# Antibody mutations against a Bacillota N-acetyltransferase

The antibody Fv covers a mixed surface on an N-acetyltransferase from Bacillota: a helical face, neighboring loops, and strands bearing charged and aromatic side chains. All structures and binding changes here are computed predictions, not measurements.

Target sequence: MIITTSRWYQDLDVCKQVDNRDKPYDTELLHSMYDYLCAHGDCYYIEYNGVLVGDVSLRDSGEIAIVICKEYQNKHIGRRCVIDMLKLAKEKEMAKVTANIYSFNAQSRRMFLSVGFRQTDEEWYEYAL

Starting antibody: VH: QVQLVQSGAEVKKPGASVKVSCKAFGYTNKKDNTHWVRQAPGQGLEWVGWIKPSKGPTRYAQKFQGRVTMTRDTSISTAYMELSRLRSDDTAVYYCARIVNRGGQVKESWGQGTMVTVSS VL: DIQMTQSPSSVSASVGDRVTIACQASQYIGHFLNWYQQRPGKAPQLLIYAASKLYSGVPSRFSGSGSGTDFTLTINSLQPEDFATYYCQQQFSALLTFGGGTKLEIK

Computed backbone of the complex, before any changes:
Amino acid sequence: MIITTSRWYQDLDVCKQVDNRDKPYDTELLHSMYDYLCAHGDCYYIEYNGVLVGDVSLRDSGEIAIVICKEYQNKHIGRRCVIDMLKLAKEKEMAKVTANIYSFNAQSRRMFLSVGFRQTDEEWYEYAL
Amino acid sequence: QVQLVQSGAEVKKPGASVKVSCKAFGYTNKKDNTHWVRQAPGQGLEWVGWIKPSKGPTRYAQKFQGRVTMTRDTSISTAYMELSRLRSDDTAVYYCARIVNRGGQVKESWGQGTMVTVSS
Amino acid sequence: DIQMTQSPSSVSASVGDRVTIACQASQYIGHFLNWYQQRPGKAPQLLIYAASKLYSGVPSRFSGSGSGTDFTLTINSLQPEDFATYYCQQQFSALLTFGGGTKLEIK
């Protein structure tokens, strides 16, 4: 079941961080995005102490994306989820995982580097499995 | 590498149905969606829909909703697209395509196309 | 549906020229845009995915740029085999859509 309001996409700072977007997502766009991710990859809500705080996805292309609501950032939640998705990618026999991280998103860049991703372009990062 | 081989050309009358097949060779390495795309003579590409190979949703472009059914037989690595209540403007080449992520590298394969002609 | 508008619809150019083709989405699609090349009588072939990543085996004279709603395909130093029709396609929404195409013809 798709949650119709996924509150982290209503935070303009989060929208800017993950999508370089200056306005919140509408419900139709969110549903269509989740429909795609469920069909062309794996997508999960992130739960922390019983509260939904974000989502993480691994596209069939090997691209990973993660969104954490602002109040729960800097609690190592993102790092843990990325590591779990690397395990999933290995089970799916992928050779590498990629991430697109905007240059102004220092927090996300530090987290992915700490997991072991290497920068391969200005805004692209890879992890060899 | 995945090779996609499609069924042969079809000539149909308005109101009939057509079922196009798309067989994958090398499938044991793949669990990816099959997309269907059509192209009327002299026209651009038009996405028809996609089907996930084992489980999960099937999605169709709105203009085909209610007339198209996509199915799959995993035992023979074959995807199918059936279009019913054919009209003359359904005359097109129908392509299947698969996106394959193996080794962290995106690979995309297309079938050779199936010409479907709808005429009275 | 997310509408994809390509411009120009056709362009004439000479071998060696630099050509740019634009694609605009009716709403935000991030970097989830593919470019396809289709030669007459052939199936489309993927050139660029994720807006800017070259597909395997594609020559480096092809490049893609853009994000959000505005995207560009650039072909540097055109070769005879590059005269074809080019399509953009978004893969952000579950209902995929192609642009109308840009036919690149030899001058």

Numbering is sequential along each chain. Each design modifies the current lead, initially the starting antibody.

## Heavy-chain N101Y and G104N, light-chain F32Y

If these mutations were made, would predicted binding suffer?

Result: No, it would improve, and this design becomes the current lead. In CDR-H3, Gly104 hardly reaches the target, whereas Asn104 hydrogen-bonds to the backbone of target Ser61, Ala95 and Lys96. Heavy-chain Tyr101 rests against target Asp60 and Ser61, giving up asparagine's hydrogen bonds to their backbone.

In CDR-L1, Tyr32 keeps phenylalanine's packing against target Arg59 and Glu63 and adds hydrogen bonds to both. The new bonds plausibly outweigh the losses, which include some heavy-chain contacts with target Ala39 and His40, but no single mutation can be credited.

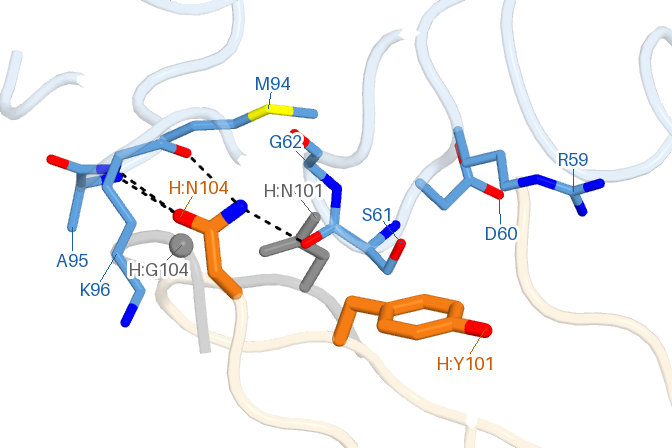
Heavy-chain G104N and N101Y near target Asp60, Ser61, Ala95 and Lys96, with old side chains gray, new ones orange and target residues blue. These views use one predicted model apiece and draw its polar contacts as dashes; the text counts only contacts that most of the models share.

## Light-chain H31R and Q91E

Which direction does predicted binding move with this pair?

Result: Sharply downward. In the current lead, CDR-L1 His31 hydrogen-bonds to target Glu63 and lies against Asn100 and Trp124, while CDR-L3 Gln91 hydrogen-bonds to target Tyr36. The mutant cannot be placed reliably. Arginine may fit poorly in the ring's space, or glutamate's charge may be unwelcome.

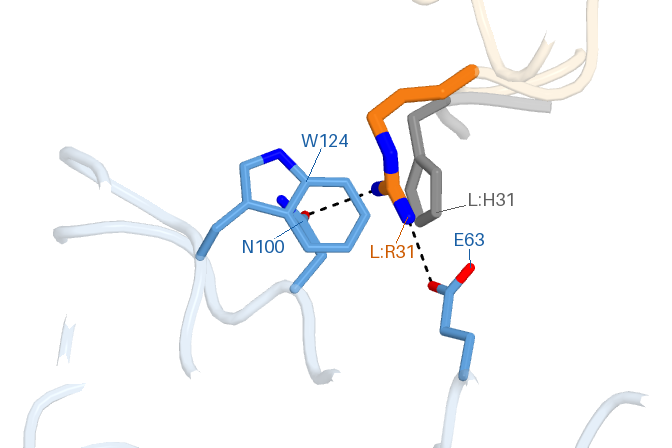
Light-chain H31R near target Glu63, Asn100 and Trp124.

## Heavy-chain K31S and N33K

Can you say whether these mutations raise predicted binding?

Result: They don't; they lower it greatly. In CDR-H1, Lys31 sits near the like-charged target Lys92, and Asn33 hydrogen-bonds to target His40. The new contacts are uncertain. Serine should ease the repulsion, so suspicion falls on the long, charged Lys33, though it is not tested alone.

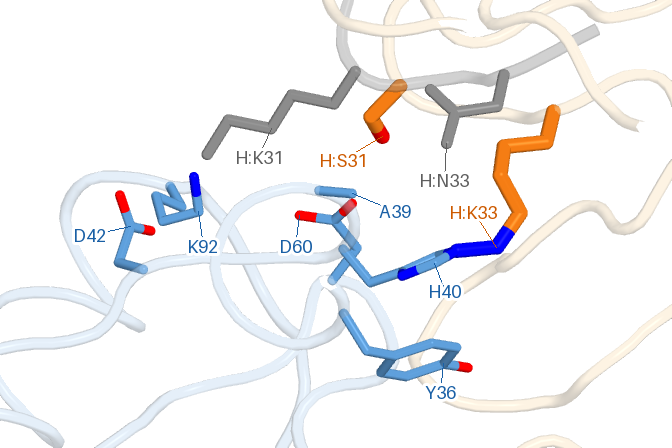
Heavy-chain N33K and K31S near target Ala39, His40, Asp60 and Lys92.

## Heavy-chain N33F, light-chain G30K

Would modelled binding suffer if both were introduced?

Result: No, it would hold about steady, and the current lead stays. Heavy-chain Phe33 retains packing against target His40 but loses the hydrogen bond. In CDR-L1, Gly30 only grazes target Tyr102, while Lys30 forms a salt bridge with target Asp19. Gain and loss may cancel, or both may be small.

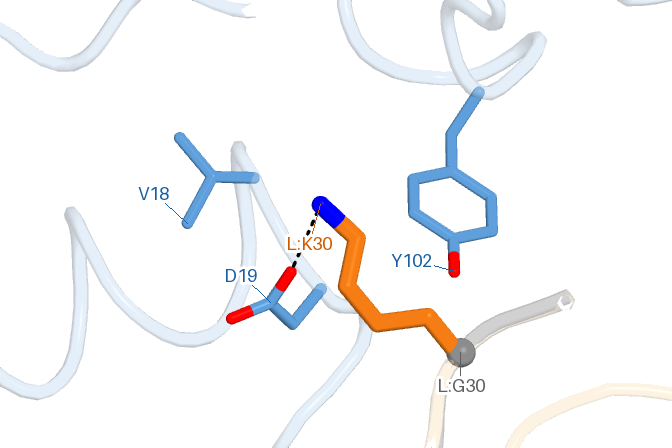
Light-chain G30K near target Val18, Asp19 and Tyr102.

## Heavy-chain N33F and R102K

Which way does computed binding move with these mutations?

Result: Upward, and both are carried forward. Heavy-chain Phe33 trades the hydrogen bond to target His40 for packing across Ala39 and His40, which may suit a broad ring. Neither arginine nor lysine at CDR-H3 position 102 contacts the target consistently here, so contacts do not explain any share it has in the gain.

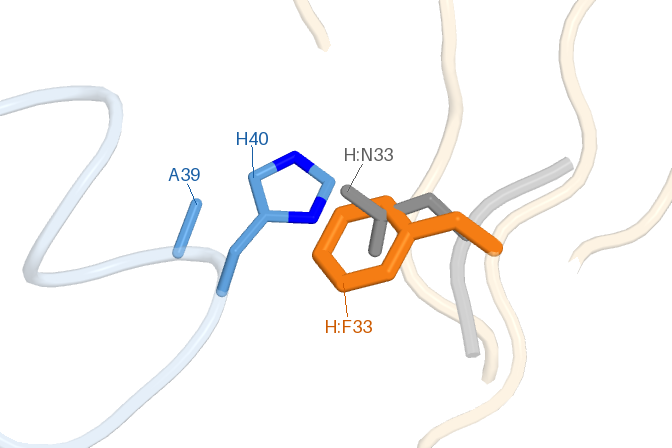
Heavy-chain N33F near target Ala39 and His40.

## Heavy-chain Y101H, light-chain A94L and L95Q

Does this trio raise predicted binding?

Result: It doesn't; it lowers it steeply. CDR-L3 Ala94 nestles against target Asp35 and Tyr36, its backbone hydrogen-bonded to Ser32, which light-chain Leu95 merely brushes. Heavy-chain Tyr101 covers target Asp60 and Ser61. No dependable complex emerges for the mutant. Leucine at 94 may crowd the helix, although the other mutations could also contribute.

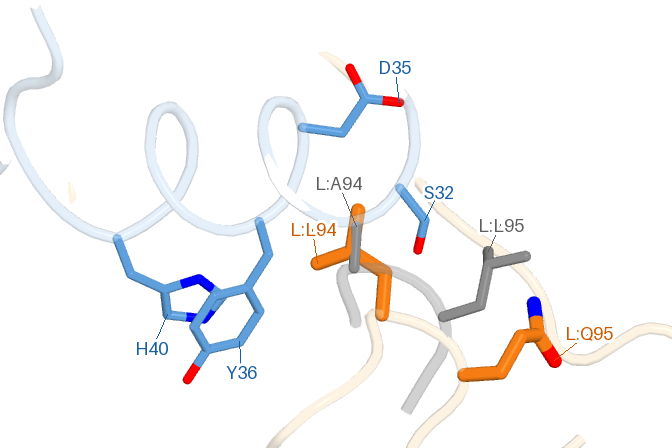
Light-chain A94L and L95Q near target Ser32, Asp35 and Tyr36.

## Heavy-chain V106L, light-chain H31R

If this pair were introduced, would predicted binding suffer?

Result: Yes, severely. CDR-H3 Val106 has no stable target contact in the current lead, whereas light-chain His31 engages target Glu63, Asn100 and Trp124. The mutant's placement is unresolved, but losing histidine seems the likelier cause.

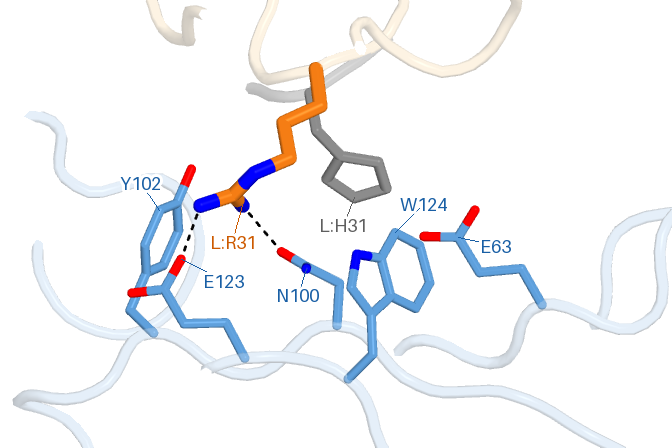
Light-chain H31R beside target Glu63, Asn100, Tyr102 and Trp124.

## Heavy-chain V100F, light-chain H31R

Which direction does modelled binding take with these two?

Result: Far downward. CDR-H3 Val100 has no lasting target contact to lose, and the new side chains cannot be located confidently. H31R now appears in three much poorer designs with different partners. This suggests that a charge complementary to target Glu63 cannot replace the fit of light-chain His31.

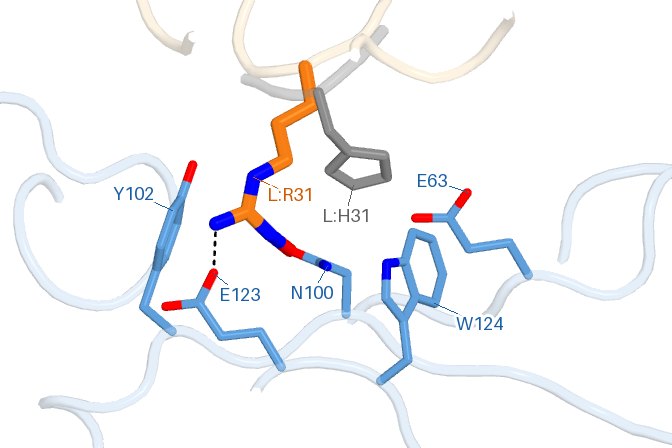
Light-chain H31R with target Glu63, Asn100, Glu123 and Trp124.

## Light-chain K53T and A94P

Can you say whether this pair raises computed binding?

Result: It doesn't; it lowers it greatly. In the current lead, CDR-L2 Lys53 lies against target Trp124, and the backbone of light-chain Ala94 bonds to target Ser32. The mutant has no trustworthy bound arrangement. Proline lacks an amide hydrogen and restricts the backbone, so it may disrupt that bonding, while threonine may fall short of Trp124.

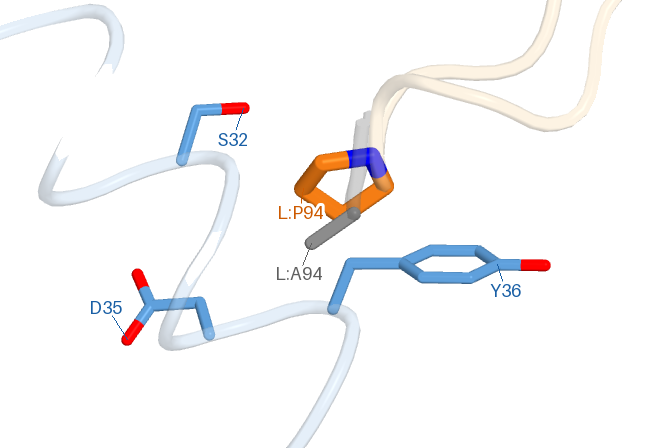
Light-chain A94P near target Ser32, Asp35 and Tyr36.

## Light-chain H31Y and F92Y

If both positions became tyrosine, would predicted binding suffer?

Result: Yes, badly. CDR-L3 Phe92 occupies a hydrophobic patch formed by target Tyr25, Leu29 and Met33, where a hydroxyl could be costly to bury. Tyrosine may also be too large to reproduce light-chain His31's bond to target Glu63. Without a reliable mutant structure, both explanations remain open.

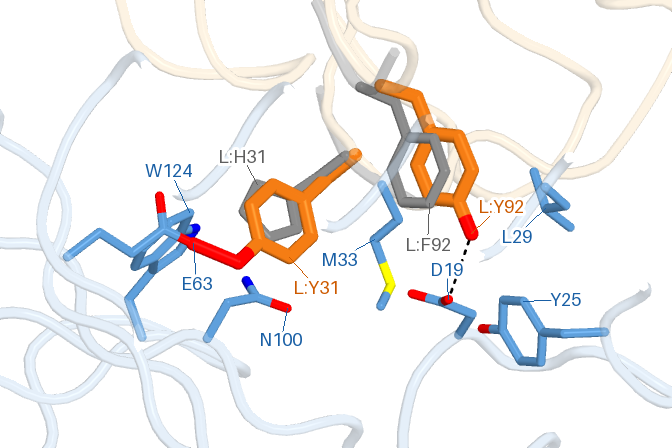
Light-chain F92Y and H31Y near target Tyr25, Leu29, Met33, Glu63 and Trp124.

## Light-chain L33V and K53N

Which way does predicted binding go with these mutations?

Result: Downward. Light-chain Lys53 leans on target Trp124, but the shorter asparagine scarcely reaches it, a plausible reason for the decline. CDR-L1 position 33 makes no persistent target contact before or after, though valine might alter the loop's shape.

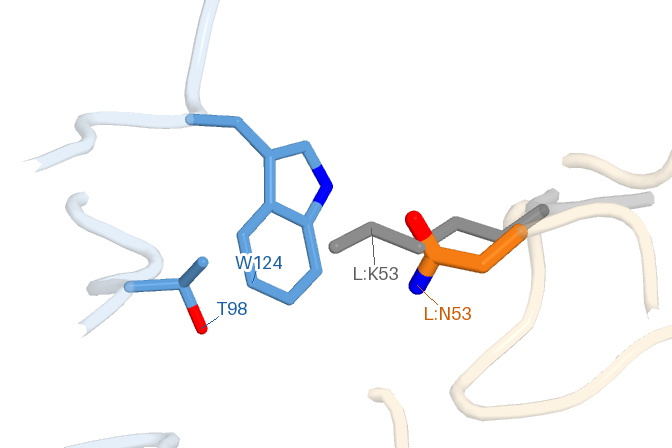
Light-chain K53N near target Thr98 and Trp124.

## Heavy-chain K31H, light-chain Y32W

Does this combination raise modelled binding?

Result: It doesn't; it lowers it sharply. Light-chain Tyr32 hydrogen-bonds to target Arg59 and Glu63, and tryptophan is bulkier and lacks its hydroxyl. That seems more damaging than replacing heavy-chain Lys31 near target Lys92, but the mutant's contacts are too uncertain to tell.

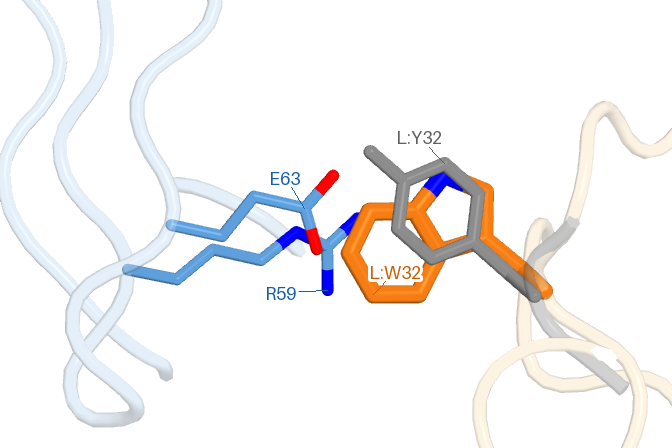
Light-chain Y32W near target Arg59 and Glu63.

## Heavy-chain F33Y, light-chain S93R and L95H

If all three were made, would computed binding suffer?

Result: Yes, heavily. CDR-L3 Ser93 hydrogen-bonds to target Ser32, which light-chain Leu95 only skims, and heavy-chain Phe33 rests on target Ala39 and His40. No convincing placement is found for the mutant. Arginine may be too bulky beside the helix, though the three effects cannot be separated.

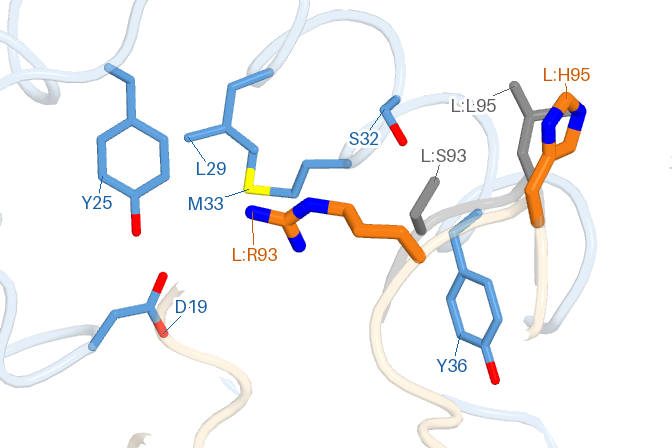
Light-chain S93R and L95H near target Leu29, Ser32, Met33 and Tyr36.

## Heavy-chain K31T, light-chain G30K

Which direction does predicted binding move with these two?

Result: Strongly upward, making this design the current lead. Heavy-chain Thr31 removes the positive charge near target Lys92 and packs against target Asp60. Light-chain Lys30 replaces glycine's glancing contact with a salt bridge to target Asp19. Heavy-chain Trp50 and Lys52 also gain packing against target His40.

Better charge matching probably helps. Since G30K brings no net gain when paired earlier with N33F, K31T or the combination may matter most, but neither mutation is isolated.

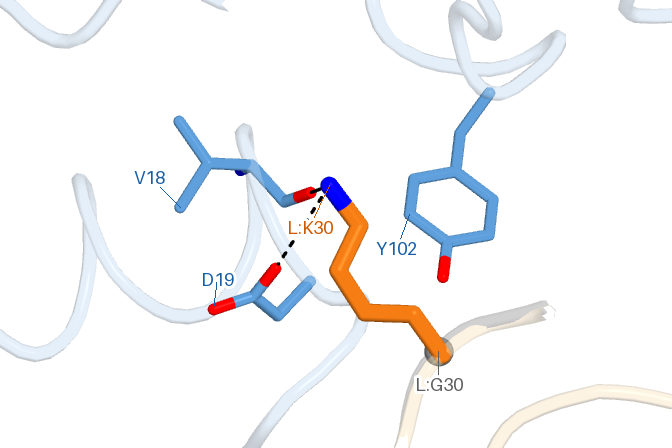
Light-chain G30K beside target Val18, Asp19 and Tyr102.

## The best design

The best design carries heavy-chain K31T, N33F, N101Y, R102K and G104N with light-chain G30K and F32Y. Its predicted binding is far better than the starting antibody's, and its interface is modelled with moderate confidence.

Final antibody: VH: QVQLVQSGAEVKKPGASVKVSCKAFGYTNKTDFTHWVRQAPGQGLEWVGWIKPSKGPTRYAQKFQGRVTMTRDTSISTAYMELSRLRSDDTAVYYCARIVYKGNQVKESWGQGTMVTVSS VL: DIQMTQSPSSVSASVGDRVTIACQASQYIKHYLNWYQQRPGKAPQLLIYAASKLYSGVPSRFSGSGSGTDFTLTINSLQPEDFATYYCQQQFSALLTFGGGTKLEIK

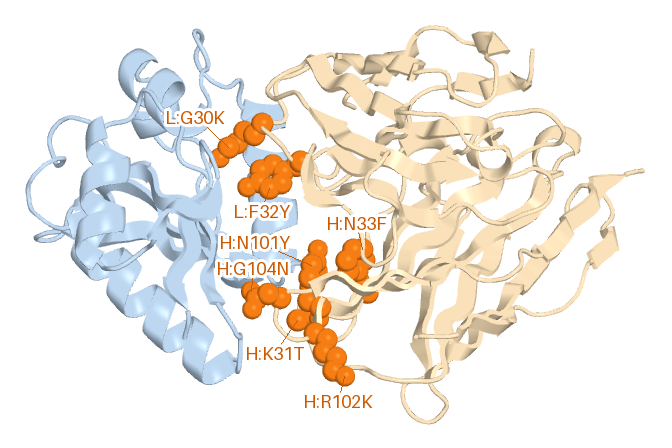
The final complex, with the target pale blue, the antibody pale orange and side chains that differ from the start as orange spheres.

## What this target wants

On the target's strands, the predictions favor light-chain His31 and Tyr32, polar rings that hydrogen-bond to Glu63, and a long light-chain Lys53 against Trp124. Along the helical face, they favor light-chain Gln91 bonding to target Tyr36, a hydrophobic light-chain Phe92, and small Ser93 and Ala94 beside it.

Elsewhere, the favored combination sets light-chain Lys30 opposite target Asp19 and an uncharged heavy-chain Thr31 beside target Asp60. Rings at heavy-chain 33 and 101 provide packing, and heavy-chain Asn104 bonds to the target's backbone.

The predictions disfavor arginine or tyrosine at light-chain 31, tryptophan at 32, shorter residues at 53, and added charge, bulk or proline across 91 to 94, as well as lysine at heavy-chain 33. Because every design combines mutations, each single-position preference remains an inference.